# Nanobody swaps against a Rhodobacterales lysozyme inhibitor domain

An isoleucine on one of the target's strands is the hub of this site: side chains from the starting nanobody's framework and from each of its CDR loops gather around it. The target is a C-type lysozyme inhibitor domain-containing protein from Rhodobacterales. Every structure and change in binding described here comes from computational prediction, with nothing measured at the bench.

Target sequence: MRALAATVAFAALAACGDRSSVATYTCPRGPDLTVEYSDAGATLYFPDGRSELLPRPDPERPNLYAKPGYRWSTGGRDGRLDQGSASYICDQMRG

Starting nanobody: EVQVVESGGGLVQPGGSLRLSCAASGFTFSFTSYDMGWYRQAPGNQHERVAIIFDNGNANYPDSVKGRFTISRDNAKNTGYLQMNSLKSEDTAVYYCATYVLYSSGRFERYWGQGTQVTVSS

Predicted structure:
């Protein structure tokens, strides 16, 4: 009965208070990305297994996620990744 | 609102050339930059991006068109161009221009044109 697993699930469900979403993007000539959006910002998961958390540096610019060396700008189902001097235009995969 | 208009499609023989144009207008004073891309779709196929040019002039292409297609832009006219050389029957498709506007707010928005038909046939 138990319930059981439910109690562990409650601990897991504590994450429900921090709404997050995941989107996948194709970035021609660049890295395909999985991006997790949360209150902390956007976590970019790269094909080589690396991840980078990009906070929102300016609360007045909610579509901009950035840290030194990385910028992710979003709107609709599109994103622009700036990584150093390189730029990529990415399209979210449609279901 | 930003508007995007393609032109220059038509019928050509294999080995021929066409030049497509993409005119963008309606930019607000709150944008930072824009990029332009060309996509194509043939019946029964998915969209394929065939060229992208960034605001700084850097461009890239998939292998299927590299060396045959060249994208360029004239920033004074807010117009991009796709020069298509050595055309093959496989290049037959509707070609769409996309203009990507980066706003000062950080928003990144895509605007599509209506499409222009390119047909490569003997």
């Amino acid at each position: 009965m138990r319930a059981l697993a439910a109690t562990v699930a409650f601990a897991a469900l504590a994450a429900c208070g921090d709404r997050s979403s995941v989107a996948t993007y194709t970035c021609p000539r660049g890295p395909d990305l999985t991006v997790e959006y949360s209150d902390a910002g956007a976590t970019l998961y790269f094909p080589d297994g690396r991840s980078e958390l990009l906070p929102r540096p300016d609360p007045e610019r909610p579509n901009l996620y950035a840290k030194p060396g990385y910028r992710w700008s979003t709107g609709g189902r599109d994103g622009r990744l700036d990584q150093g001097s390189a730029s990529y235009i990415c399209d979210q995969m449609r279901g | 609102e930003v508007q995007v208009v393609e032109s220059g499609g038509g019928l050509v023989q294999p080995g021929g050339s066409l030049r497509l144009s993409c005119a963008a207008s309606g930019f607000t004073f709150s944008f930072t930059s824009y990029d332009m891309g060309w996509y194509r779709q043939a019946p029964g196929n998915q969209h394929e991006r065939v060229a992208i040019i960034f605001d700084n002039g850097n461009a890239n292409y998939p292998d299927s068109v590299k060396g045959r297609f060249t994208i360029s832009r004239d920033n004074a006219k807010n117009t991009g161009y796709l020069q298509m050389n050595s055309l093959k029957s496989e290049d037959t498709a509707v070609y769409y221009c996309a203009t990507y506007v980066l706003y000062s707010s950080g928003r990144f928005e895509r605007y599509w044109g209506q499409g222009t038909q390119v047909t490569v046939s003997s």

Numbering runs sequentially along each chain rather than by an antibody scheme, and residues belong to the binder unless marked as the target's. The hub is target I89, touched by D35, R49, I52, F54, Y100 and F108. Salt bridges surround it: D35 and D55 pair with target R80, D63 with target R29, R49 with target D91, and R110 with target D78 and D91.

## The CDR loops over the target's strands

The first mutant combines D55->S in CDR2 with G106->E in CDR3, and predicted affinity decreases sharply. Serine cannot keep the salt bridge to target R80, while glutamate adds bulk and charge where glycine only grazes target N63, L64, S73 and T74. The mutant has no reliably modelled complex, and either swap could be responsible.

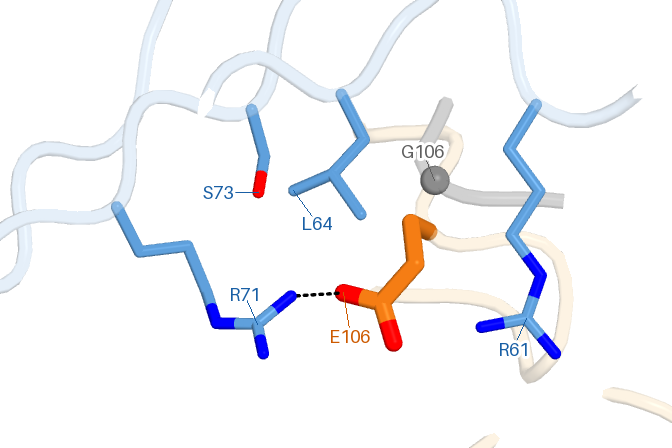
G106->E near target R61, L64, R71 and S73, with the old side chain in gray, the new one in orange and target residues in blue. Each close-up shows one of several predicted models, with close polar atoms joined by dashes; some don't hold up in repeat predictions, and the text doesn't count them.

F54->E in CDR2 with R107->S in CDR3 is predicted to be strongly deleterious. F54 lies across target S87, Y88 and I89, and R107 rests against target N63. The new contacts are uncertain. A carboxylate seems a poor match for that largely nonpolar patch, but its effect cannot be separated from the loss of the arginine.

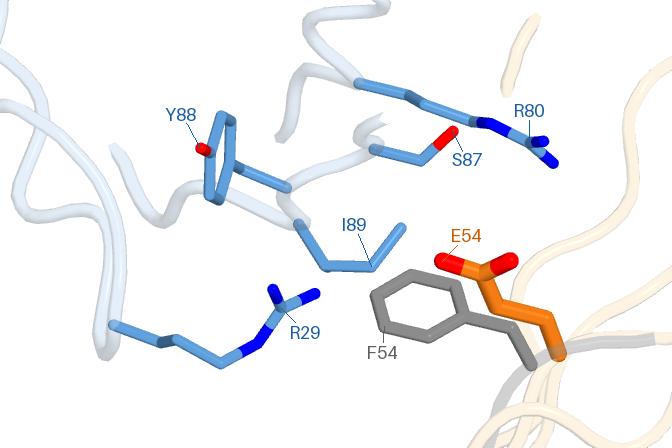
F54->E with target R29, R80, S87, Y88 and I89.

With D35->Y in CDR1 and F108->T in CDR3, the nanobody is predicted to bind far worse, and its placement becomes unreliable. Tyrosine removes a charge partner of target R80. Threonine is much smaller than the ring that covers target S73, T74, D78, G79, R80 and I89. Either loss could plausibly matter.

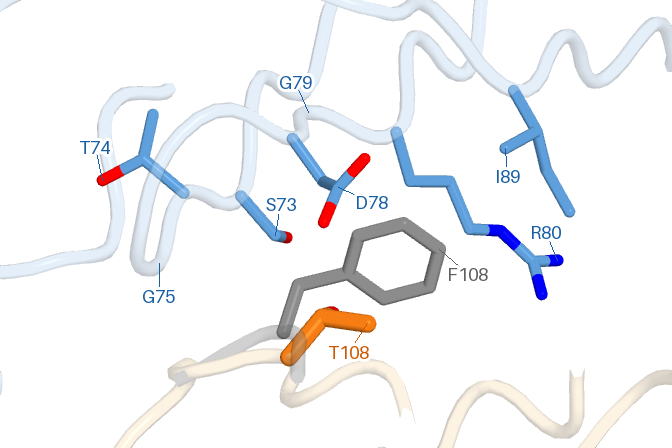
F108->T laid onto the earlier design's pose, among target S73 to G75, D78 to R80 and I89.

F108->H alone is predicted to destabilize the complex greatly. Histidine keeps a flat ring where phenylalanine spans the target's strands, yet no dependable binding mode emerges. Its polar nitrogens may be costly to bury there, which suggests that a ring is not sufficient.

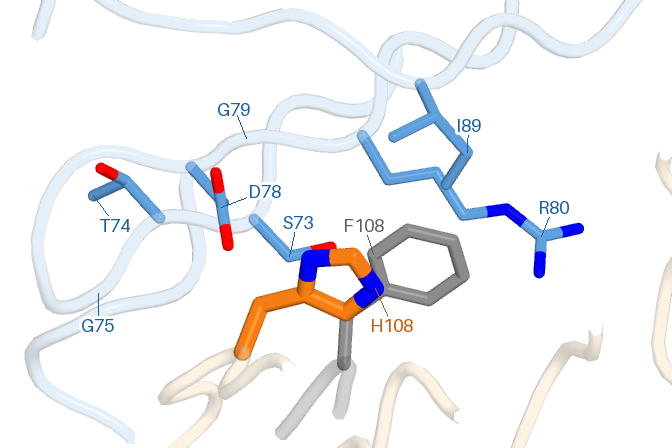
F108->H among target S73 to G75, D78 to R80 and I89.

Predicted affinity is lower for F54->L. Leucine still meets target S87 and I89 but loses the phenylalanine's contact with target Y88. The ring's broader face probably covers this stretch of strand more fully.

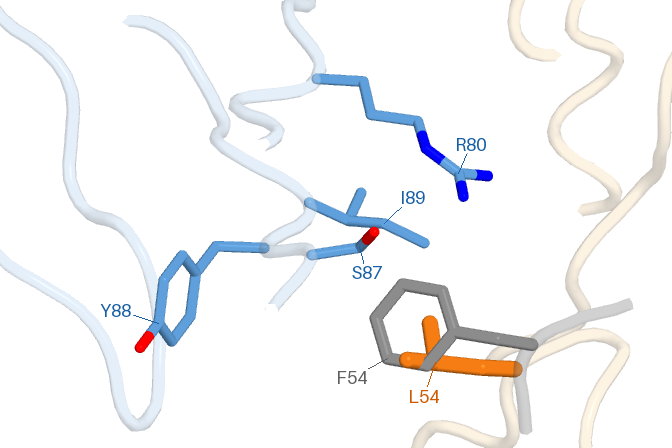
F54->L beside target R80, S87, Y88 and I89.

R107->V causes a large drop in predicted affinity. The arginine's only clear contact is with target N63, and the valine mutant cannot be placed with confidence. So modest a contact does not readily explain the size of the loss; a short, branched side chain might also alter the shape of CDR3.

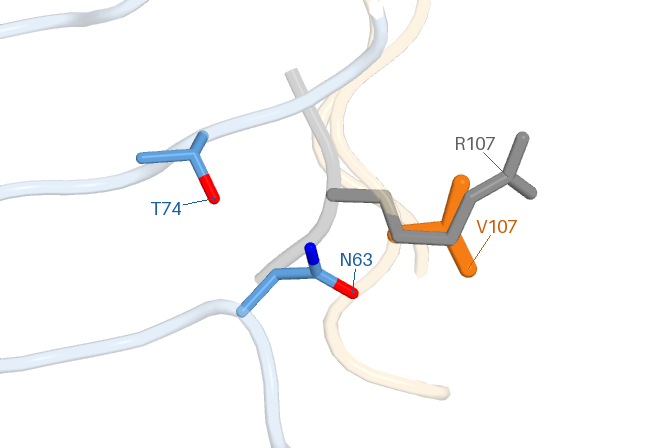
R107->V near target N63 and T74.

F108->L is predicted to be beneficial, and this mutant replaces the starting design as the running best. Leucine stays against target T74, D78, G79 and R80 while giving up target S73 and I89. The main-chain hydrogen bond from this position moves from target G75 to T74. Elsewhere, D35 loses touch with target I89, and R49 loses its salt bridge to target D91. A smaller nonpolar side chain may let the loop sit more comfortably against the strand, even at the expense of some contacts.

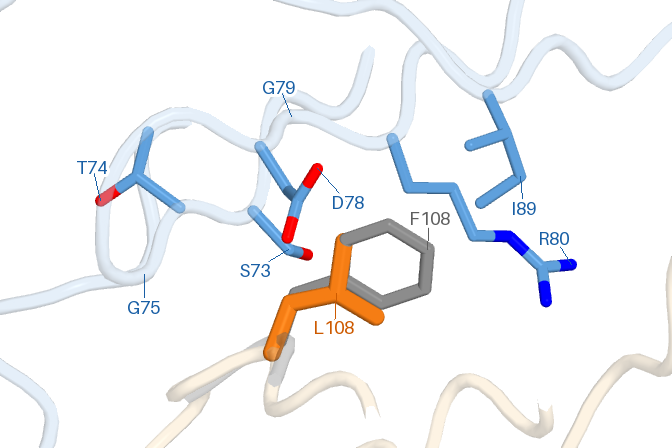
F108->L among target S73 to G75, D78 to R80 and I89.

## Around target I89 and D78

Y100->L in CDR3, made with L108 in place, is predicted to bind much worse. Tyrosine lies against target D78 and I89, whereas the leucine mutant gives no trustworthy structure of the complex. Leucine probably lacks the reach and flat surface needed to bridge those residues.

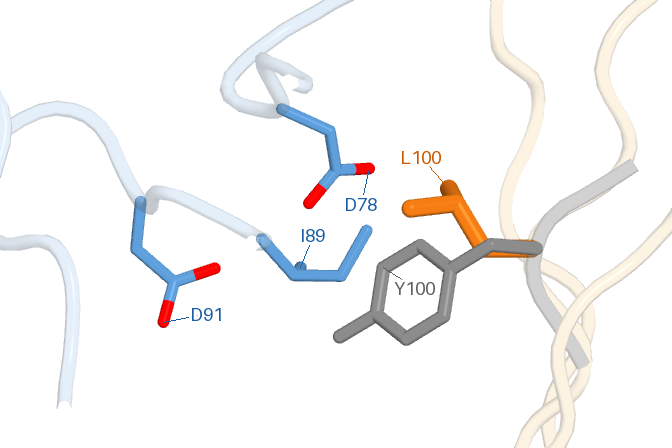
Y100->L beside target D78, I89 and D91.

The CDR2 pair F54->W and N58->Q lowers predicted affinity steeply. F54 already covers target S87 to I89, while N58 only brushes target S85. Tryptophan may be too large for the space, but the mutant's geometry is uncertain and a contribution from glutamine cannot be excluded.

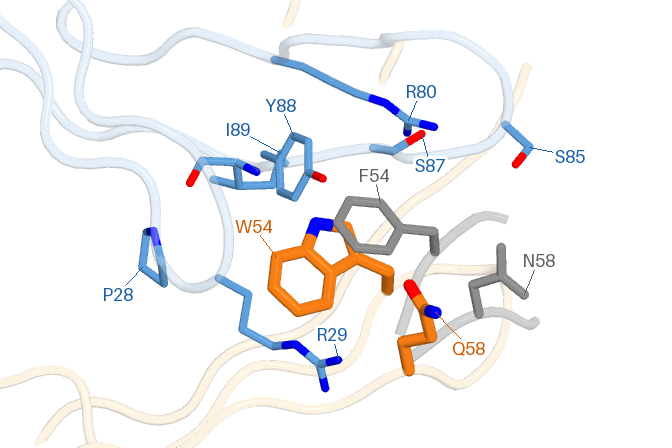
F54->W and N58->Q with target P28, R29, R80, S85 and S87 to I89.

Y100->D together with R110->H, both in CDR3, is predicted to be highly deleterious. Aspartate replaces the ring on target D78 and I89, and histidine, mostly uncharged, replaces the arginine that pairs with target D78 and D91. No reliable arrangement is found. Both swaps make the binder more negative opposite an acidic patch, a likely source of the penalty.

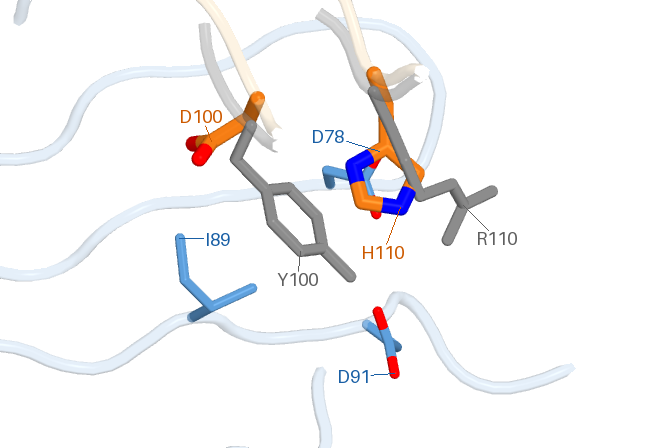
Y100->D and R110->H laid onto the earlier design's pose, near target D78, I89 and D91.

## The flanks at target R29 and T74

N60->Q in CDR2 increases predicted affinity and joins L108 in the running best. Glutamine keeps the asparagine's contact with target R29 and adds a hydrogen bond to the backbone of target S87. The extra methylene appears to bring the amide within reach of that strand.

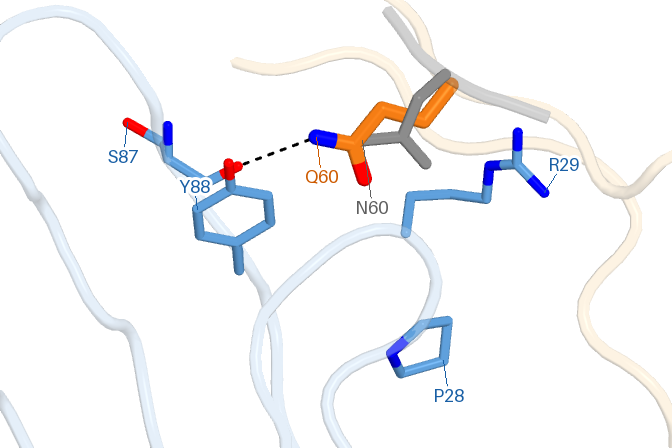
N60->Q with target P28, R29, S87 and Y88.

For L108->Q, predicted affinity is far lower. Leucine nestles against target T74 and D78 to R80, but with glutamine the binding mode is unresolved. The two side chains are similar in size, so polarity is the likelier cause, in line with the histidine mutant and the one carrying threonine here.

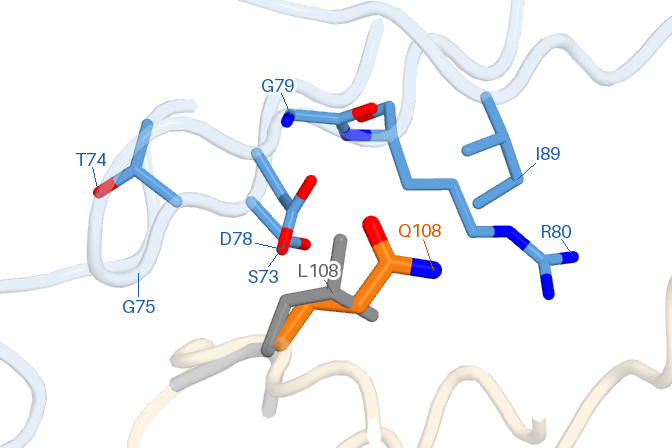
L108->Q laid onto the earlier design's pose, among target S73 to G75, D78 to R80 and I89.

Q60->L is predicted to destabilize the complex. Leucine retains target R29 and gains contact with target Y88, but its side chain cannot hydrogen bond to the backbone of target S87. The added nonpolar contact apparently does not repay that loss.

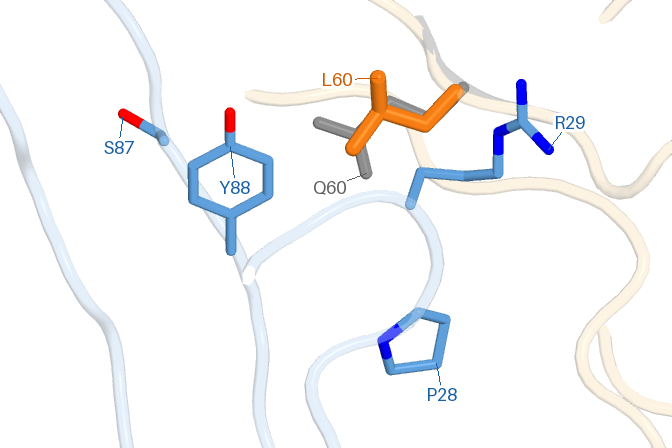
Q60->L with target P28, R29, S87 and Y88.

Next door in CDR2, Y61->I is predicted to be neutral, and the running best keeps tyrosine. The hydrogen bond from the Y61 backbone to target R29 gives way to a glancing contact. Neither that bond nor the ring seems to contribute much.

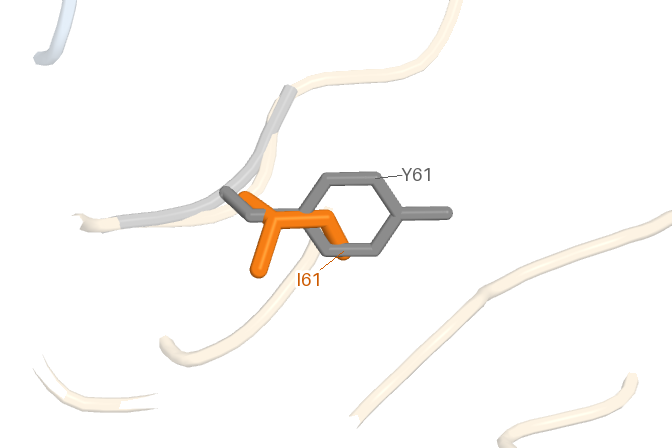
Y61->I, with no target residue close enough to be drawn.

## The target's R61 to N63 loop and the I89 strand

The CDR3 swaps Y100->F and S105->T are together predicted to stabilize the complex, and both pass into the running best. F100 touches target D78 and I89 just as tyrosine does, so the hydroxyl looks dispensable. Where serine only skims target R61 to L64, threonine leans on target P62 and forms a main-chain hydrogen bond with target N63. Meanwhile, the S104 backbone loses its bond to target R61. The new contacts suggest that threonine's methyl helps seat the loop, but neither swap is tested alone.

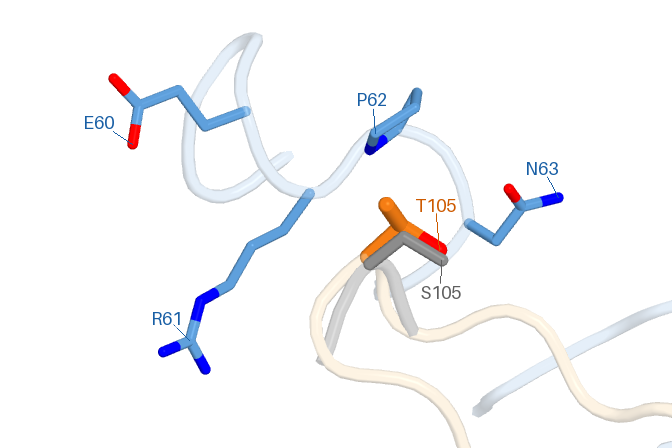
S105->T beside target E60, R61, P62 and N63.

I52->F with F54->Y in CDR2 is predicted to bind far worse. Locally the contacts look sound: F52 still touches target I89, and Y54 covers target S87 to I89 while adding a hydrogen bond to the backbone of target I89. S33 also gains a hydrogen bond to target R80, and D35 and L108 come against target I89. However, R49 and Q60 lose their bonds to the backbone of target I89 and S87, respectively, and D63 loses its salt bridge with target R29. The added bulk may shift the nanobody away from these anchors.

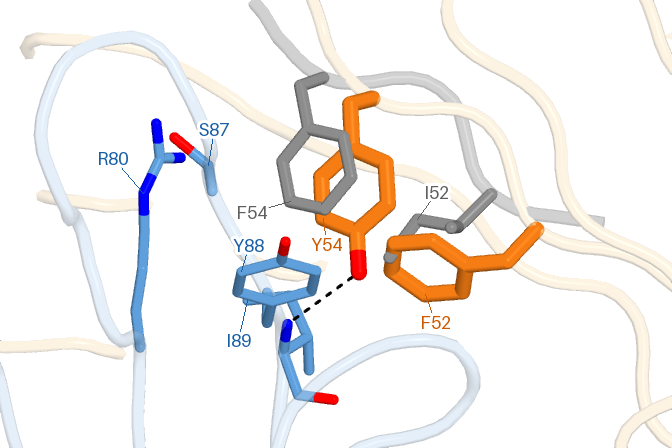
F54->Y and I52->F beside target R80, S87, Y88 and I89.

S104->H in CDR3 leaves predicted affinity essentially unchanged and is not carried forward. Both side chains make only marginal contact with target R61, as expected of a position at the rim. The bond from the Y61 backbone to target R29 disappears, again at no evident cost.

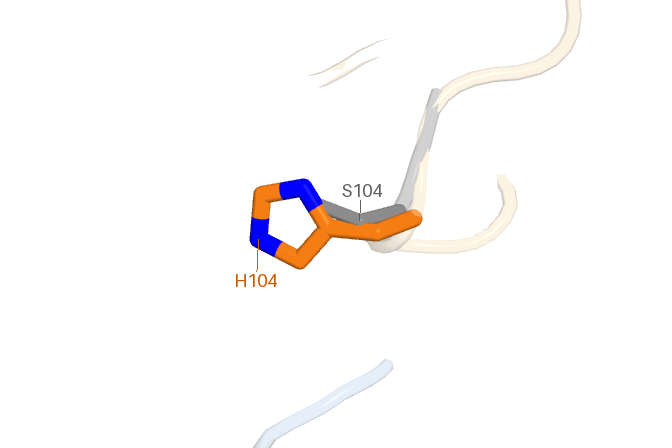
S104->H, with no target residue near enough to show.

## The interface as a whole

The best design overall carries N60->Q, Y100->F, S105->T and F108->L. It is predicted to bind far better than the starting nanobody, and its interface is modelled with confidence.

Final nanobody: EVQVVESGGGLVQPGGSLRLSCAASGFTFSFTSYDMGWYRQAPGNQHERVAIIFDNGNAQYPDSVKGRFTISRDNAKNTGYLQMNSLKSEDTAVYYCATFVLYSTGRLERYWGQGTQVTVSS

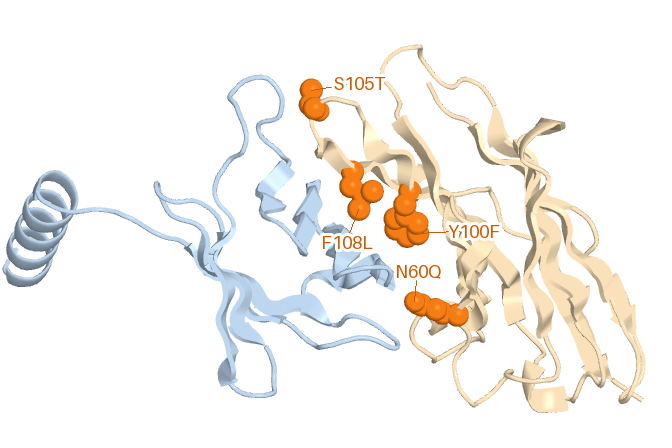
The final complex, with the target in pale blue, the binder in pale orange and the side chains that differ from the start as orange spheres.

The predictions favor a closely fitted nonpolar cover over target I89, supplied by I52, F54 and F100. Aromatic rings do better than leucine at binder positions 54 and 100, whereas position 108 prefers leucine to phenylalanine. Around this core, the favored design hydrogen bonds to the target's backbone, through the side chains of R49 and Q60 and the main chain of T105 and L108. Position 60 does best with an amide long enough to reach target S87.

The favored design also matches the site's charges, with D35 and D55 facing target R80, D63 facing target R29 and R110 facing target D78, although no single swap isolates these pairs. R107 is worth keeping despite its modest contact, while positions 61 and 104 tolerate the swaps tried. The predictions argue against polar side chains at 108 and leucine at 60. Less directly, through paired swaps, they also discourage extra bulk at 52 and 54, new acids at 54, 100 or 106, and removal of the charges facing target R80 and D78.